Mutational analysis of a minibinder against a polyketide cyclase

The target was a polyketide cyclase from Micromonosporaceae. Its site comprised a helical face of leucines and polar residues, flanked by glycine-containing loops, and the binder was a helical protein of 80 residues. All structures and binding outcomes were computed predictions rather than experimental measurements.

Target sequence: MTQVDRQKNHERAIRRMTEAFNSGEVDIVDELVEDTDDVEKTPMPGTSRDRLGLKLKIQHLRSAFPDGKFSIEEITSDGDTVTFRWKLEGTQRGRFLGKQASNRKVSFTGQDVVTFRDGKMVEHRSLDNKGGMLRSRFD

Starting binder sequence: SIKDLIKELEKKLKDLKSKKSPKSIEKNEKEMEKIVEKLVDFPSFIVLPVLFSLLEKNADDKKVSKVIQRLILKFIKSRN

Modelled complex:
């Protein structure tokens, strides 16, 4: 398998994760992510740094933005590392990042980096230090 | 009511901070699991934000936050 083919598979895994977020199917994390104790480098406060922590990070976003639609705006590969810029559009129905539910429509953007090994995610990091949500505007 | 169940859960979490014996910790957690089972009857868009708020408020307490993580997972798995 060529490096280009591996990179296409890595990007497909990221898009499948996005689909899982939008559908609420977090068990795909068990298929896509390596079962190690330190895959999630930017965990939410109170969550573990493994696949469970990543699942809870996803479910937390969904609980705060139940109508949220997560989309990839840009995705690039460099070796076994994928960097992607994303957008979340939704209504804030729950507390998030220390802020009470506003019940307003919001749009967030962020950037994440994922490293793959043998076709599985072994490292995930949000670049904006607060889970990739700092570039948002609240109405 | 959901408010009563959340208040009961918060009380159990507060009690957990002072419990030291494995037996008392296990009993406390089993009681909280039963509360979570009752919470399944309410919409997830109401319950999950509250549970994640409890997790955030207790993030600095590793014992308490670990319990809350397990309770959230139990709630999610119970709803499929």
């Amino acid at each position: 398998m060529t490096q280009v083919d591996r990179q296409k598979n890595h990007e497909r895994a990221i898009r499948r994760m996005t689909e899982a977020f939008n559908s609420g199917e977090v068990d795909i994390v068990d298929e896509l992510v390596e079962d190690t104790d330190d895959v999630e480098k930017t965990p939410m406060p109170g969550t573990s740094r493994d696949r469970l922590g990543l699942k809870l990070k996803i479910q937390h976003l969904r609980s705060a933005f139940p109508d949220g639609k997560f989309s990839i705006e840009e995705i690039t590969s460099d070796g076994d590392t994928v960097t992607f810029r994303w957008k979340l559009e939704g209504t804030q129905r729950g507390r998030f990042l220390g802020k009470q539910a506003s019940n307003r429509k919001v749009s967030f953007t962020g950037q994440d980096v994922v490293t793959f090994r043998d076709g599985k995610m072994v490292e995930h990091r949000s670049l904006d230090n607060k889970g990739g949500m700092l570039r948002s505007r609240f109405d | 009511s959901i408010k009563d169940l959340i208040k009961e859960l918060e009380k159990k979490l507060k009690d957990l901070k002072s419990k030291k014996s494995p037996k008392s910790i296990e009993k406390n957690e089993k009681e909280m699991e039963k509360i979570v089972e009752k919470l399944v009857d309410f919409p997830s868009f109401i319950v999950l934000p509250v549970l994640f708020s409890l997790l955030e408020k207790n993030a600095d307490d590793k014992k308490v936050s670990k319990v809350i993580q397990r309770l959230i997972l139990k709630f999610i798995k119970s709803r499929n």

Each trial was built on and compared with the template, the best design up to that point. Residues belong to the binder unless assigned to the target.

(1) A59H/S65T/Q69N altered residues that touched target P45, G46 and T47/L56, respectively; Q69 also hydrogen-bonded to the backbone of target G46 and S48. The modelled interface deteriorated sharply, leaving no reliable pose. Asparagine, one methylene shorter than glutamine, may have fallen short of that backbone.

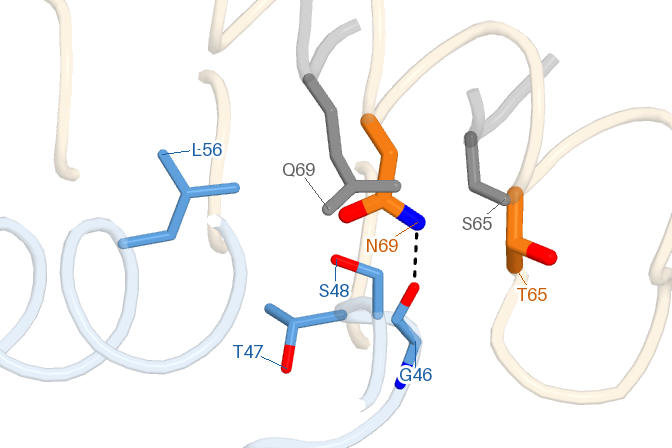
Q69N and S65T near target G46, T47, S48 and L56, with old side chains gray, new ones orange and target residues blue. Only one of the repeated predictions is pictured each time, with dashes for its possible hydrogen bonds; the text counts only contacts that most of the models share.

(2) In L48V/F52M/Q69M, the replaced leucine had touched target S63, the phenylalanine target M44, Q59, H60 and S63, and the glutamine the target loop backbone. The combination was predicted to be highly damaging, and its placement was uncertain. Methionine supplies neither a ring nor an amide, so either loss could have mattered.

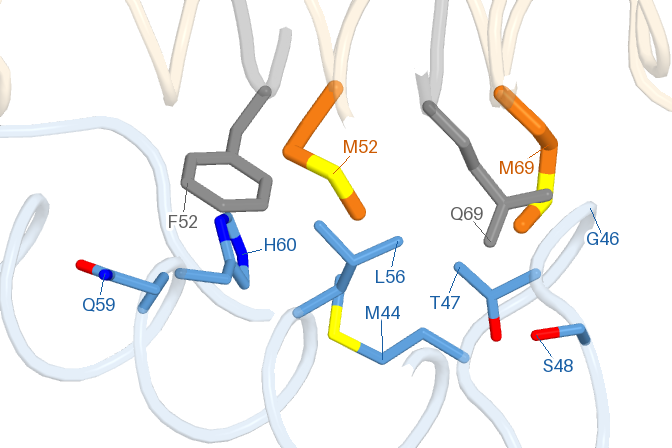
Q69M and F52M among target M44, G46, S48, Q59 and H60.

(3) F45E/F52L/S65K changed F45, which lacked a steady partner, F52 against the target helix, and S65 against target G46. Predicted binding was severely impaired. No dependable pose emerged, possibly because leucine covered less of the helix or lysine crowded the loop.

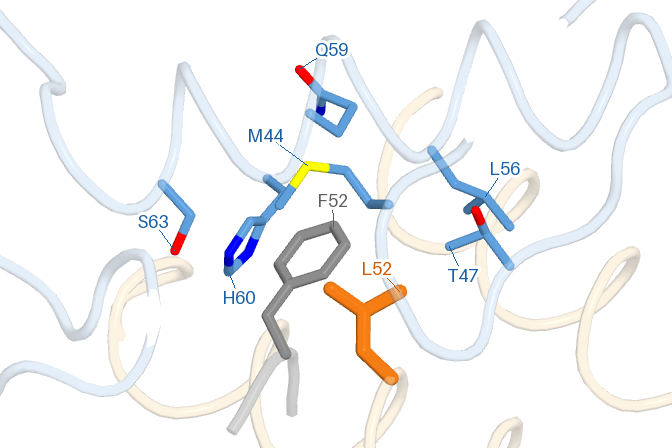
F52L beside target M44, L56, Q59, H60 and S63.

(4) P49M/A59E replaced a proline without steady target contact and an alanine resting on target P45. The modelled interface deteriorated, and the binder's position became uncertain. A charged glutamate may have been a poor match for the target's nonpolar proline ring.

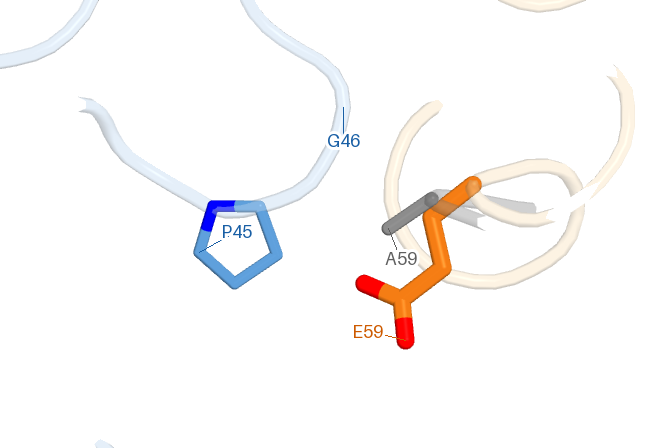
A59E beside target P45 and G46.

(5) F52I/L55V/E56R affected the ring on the target helix, a leucine on target G46 and a salt bridge to target R95. It was predicted to impair binding greatly and yielded no trustworthy pose. Repulsion between the two arginines was a plausible contributor.

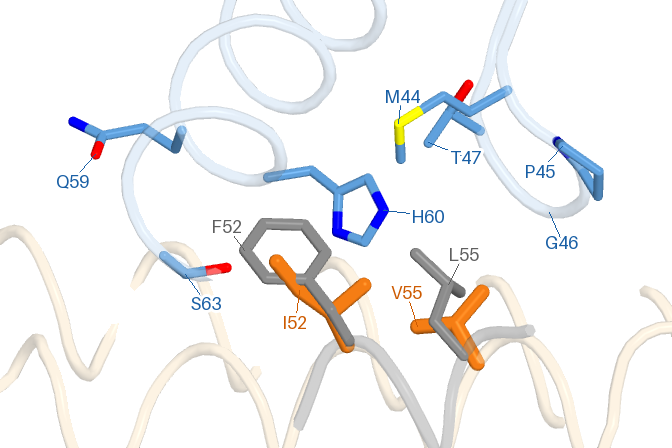
F52I and L55V overlaid on the template's pose, near target G46, Q59, H60 and S63.

(6) P49I/K57D exchanged two helix 3 residues, neither in steady contact with the target. The modelled interface improved, and this variant became the template. I49 lay against target S63 and G94, while D57 formed a salt bridge with target R95. New hydrogen bonds linked S53 to target R95, and E56 to target H60 and the target L97 backbone, although F52 lost target M44 and S63, and Q69 its bond to target G46. Added nonpolar surface and a complementary charge could both have helped.

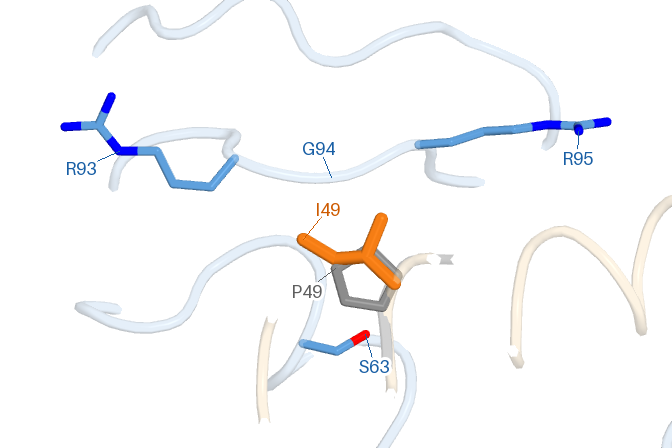
P49I beside target S63, R93, G94 and R95.

(7) E56D/I72V shortened E56, which engaged target H60, R95 and the backbone of target L97 and G98, and I72, which touched target L56. The pair was predicted to be damaging. V72 kept its contact and F45 reached target P66, but D56 retained only the salt bridge and S53 lost its hydrogen bond. Glutamate's reach therefore seemed to matter beyond its charge.

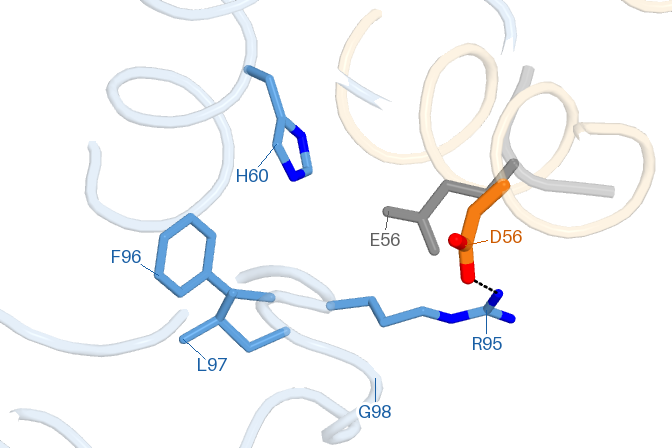
E56D beside target H60, R95, L97 and G98.

(8) L55E/I76Y replaced aliphatic residues lying on target G46 and Q59, respectively. The modelled interface deteriorated markedly, with no reliable placement. Burying a carboxylate or accommodating a bulky ring may have been costly.

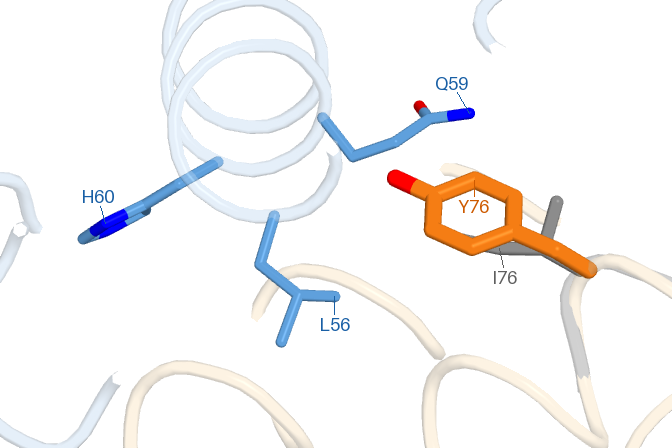
I76Y overlaid on the template's pose, near target L56, Q59 and H60.

(9) L48N/F52Y/S53E changed L48 at target S63, F52 at target L56, Q59 and H60, and the serine bonded to target R95. Binding was predicted to suffer greatly. Without a dependable pose the cause remained open, though added polarity may have disturbed helix packing.

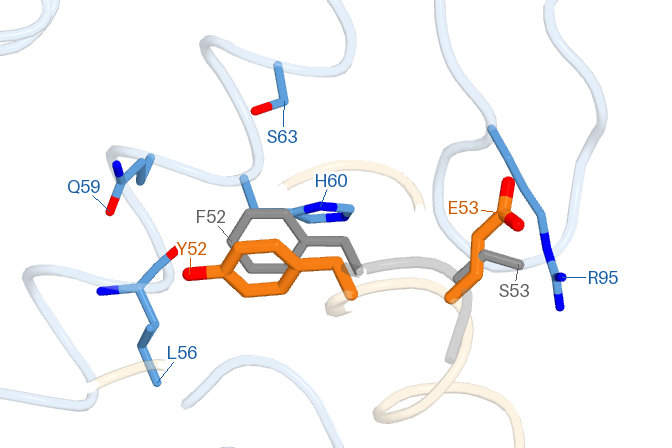
F52Y and S53E near target L56, Q59, H60 and R95.

(10) F45W/L55Y enlarged a residue that grazed target P66 and another that rested on target G46. The mutations were predicted to be very damaging, and the binder could not be placed with confidence. Steric crowding was one possible explanation.

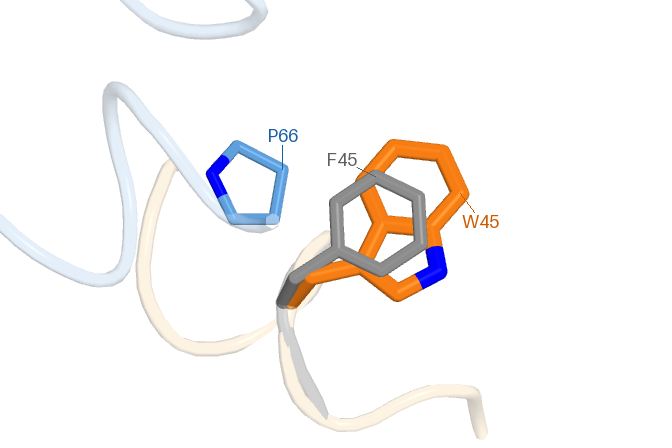
F45W overlaid on the template's pose, near target P66.

(11) L73I swapped the leucine touching target L52 for its isomer. It was predicted to be tolerated, with essentially no change, and the template was retained. I73 reached both target L52 and L56 while I72 lost the latter, suggesting that packing was merely redistributed.

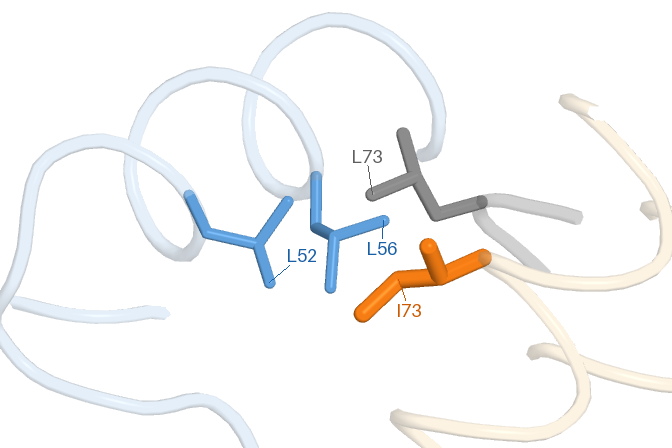
L73I beside target L52 and L56.

(12) F52K/E56Y/Q69N replaced the ring on the target helix, the glutamate linking target H60 and R95, and the glutamine bonded to target S48. A large deterioration of the modelled interface followed, with no credible pose. Packing and polar anchoring were probably disrupted together.

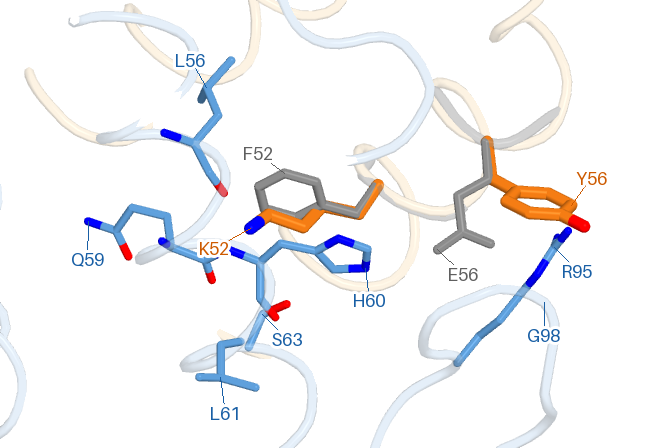
E56Y and F52K overlaid on the template's pose, near target Q59, H60, R95 and G98.

(13) F52N/L55I/S65L altered the same ring and both residues touching target G46. The set was predicted to impair binding severely, and its contacts could not be assigned. A small polar asparagine was unlikely to reproduce phenylalanine's broad packing surface.

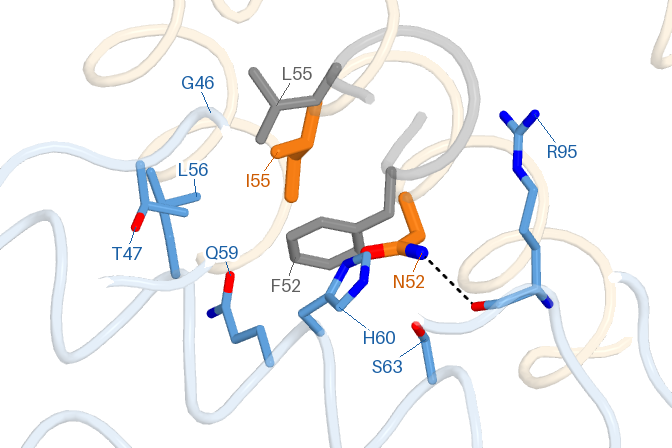
F52N and L55I near target G46, L56, Q59 and H60.

(14) F45N substituted an amide for the ring that brushed target P66. This was predicted to be advantageous and was carried forward. N45 only skimmed target R62, S63 and P66, while Q69 regained its backbone bond to target G46. A small polar residue may have suited this rim position, but such light contacts did not fully explain the gain.

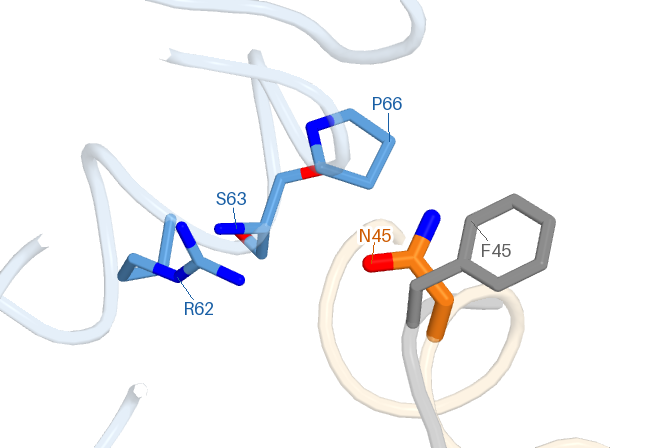
F45N near target R62, S63 and P66.

(15) L48S/E56D/A59T changed a marginal contact with target S63, the polar network around target R95, and the alanine on target P45. The modelled interface deteriorated steeply and lacked a reliable pose. Aspartate's short reach probably contributed, as in trial 7, perhaps compounded by the other mutations.

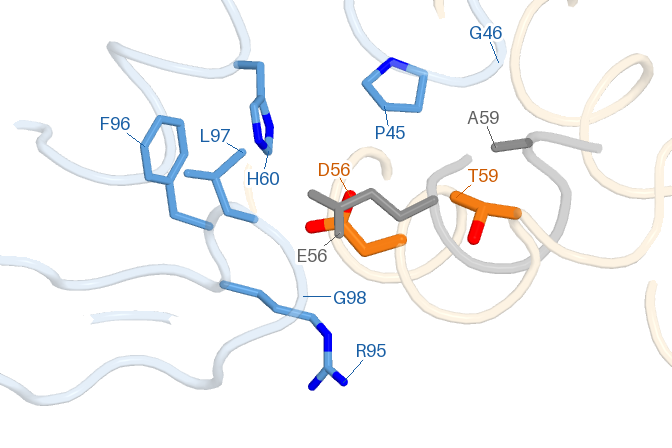
E56D and A59T near target P45, H60, R95 and L97.

(16) F52W/L55H introduced new rings where phenylalanine covered target L56, Q59, H60 and S63 and leucine met target G46. Predicted binding was heavily impaired, and placement was ambiguous. Tryptophan may have been too large, or histidine too polar.

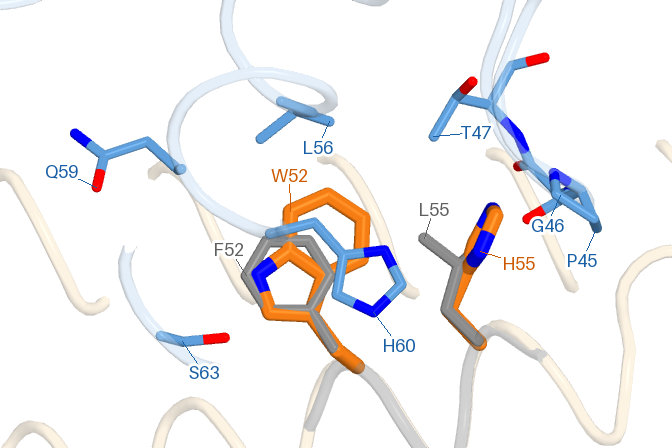
F52W and L55H overlaid on the template's pose, near target G46, L56, Q59 and H60.

(17) N58M/L73M/N80K replaced two asparagines without steady target contacts and the leucine on target L52. It was predicted to improve binding and became the template. M73 spanned target L52 and L56, E56 shifted its packing from target R95 to L97 while keeping the salt bridge, and M58 and K80 found no steady partners. Unlike I73 in trial 11, flexible M73 reached target L56 without costing I72 its contact. This may have helped, although indirect effects of the other mutations could not be excluded.

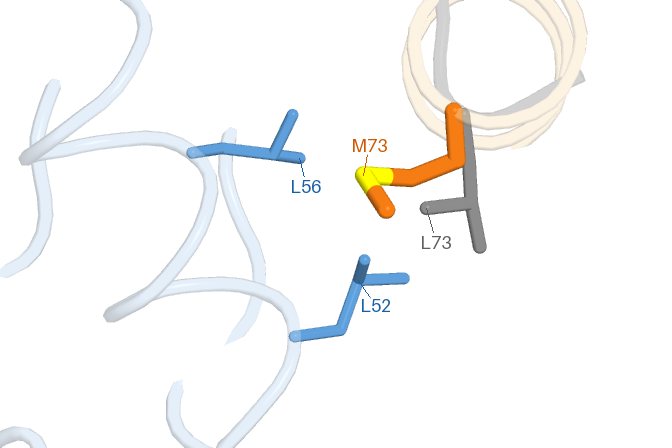
L73M beside target L52 and L56.

(18) F52Y/L55I/D57L modified the ring on the target helix, the leucine on target G46 and the aspartate paired with target R95. The result was predicted to be strongly damaging, with no dependable pose. Removing the charge or burying a hydroxyl could have been responsible.

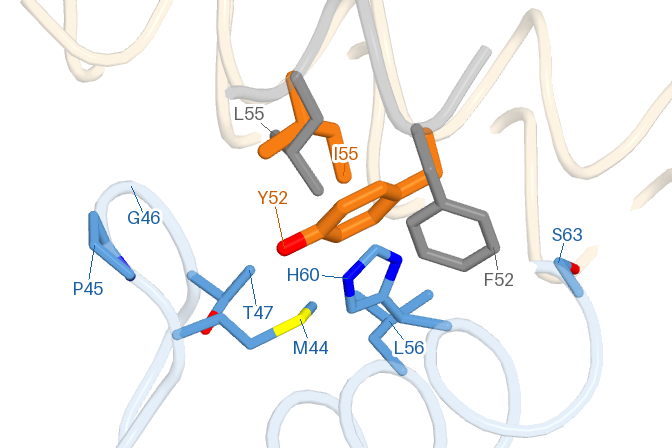
F52Y and L55I near target G46, L56, H60 and S63.

(19) L55Q/E56I/I76M changed residues contacting target G46, the target H60/R95 region and target Q59, respectively. The modelled interface deteriorated. Q55 touched target M44, G46 and T47, I56 touched target M44 and R95, and M76 stayed on target Q59. I49 and F52 gained packing, whereas Q69 lost its bond to target G46 and I72 left target L56. The new contacts apparently did not compensate for these losses and for glutamate's missing salt bridge and hydrogen bonds.

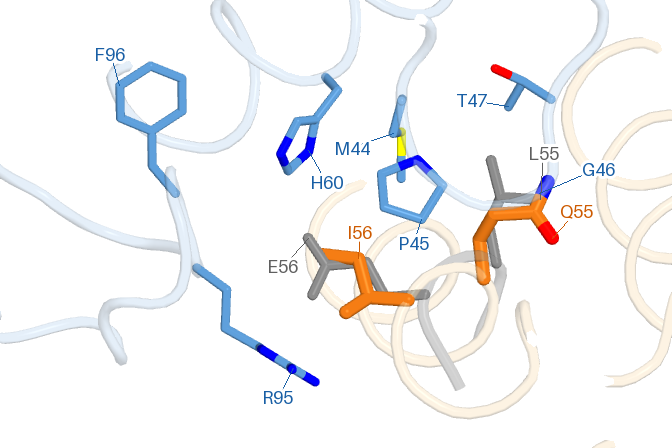
E56I and L55Q near target M44, G46, H60 and R95.

The best design came from trial 17 and carried F45N/P49I/K57D/N58M/L73M/N80K. Its interface was modelled with confidence, and it was predicted to be far better than the starting design.

Final binder sequence: SIKDLIKELEKKLKDLKSKKSPKSIEKNEKEMEKIVEKLVDFPSNIVLIVLFSLLEDMADDKKVSKVIQRLIMKFIKSRK

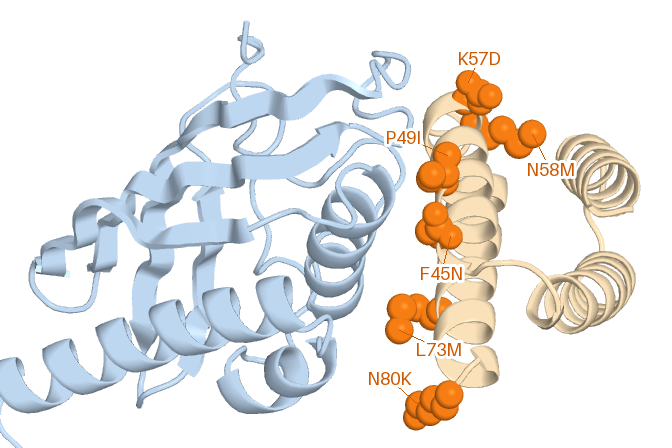
The final complex, with the target pale blue, the binder pale orange and side chains differing from the start as orange spheres.

Overall, the predictions favored phenylalanine at position 52 against the target helix, glutamate at 56 reaching target H60, R95 and the adjoining backbone, and glutamine at 69 bonding to target G46 and S48. Around these, they favored S53 and an acidic D57 toward target R95, nonpolar I49, I72, M73 and I76 along the target helix, L55 with small A59 and S65 against target P45 and G46, and asparagine at rim position 45. They argued against replacing F52, shortening E56 or Q69, removing negative charge near target R95, and adding bulk or charge beside target P45 and G46. Only F45N and L73I were tested alone, so the other preferences remained inferences from combined mutations.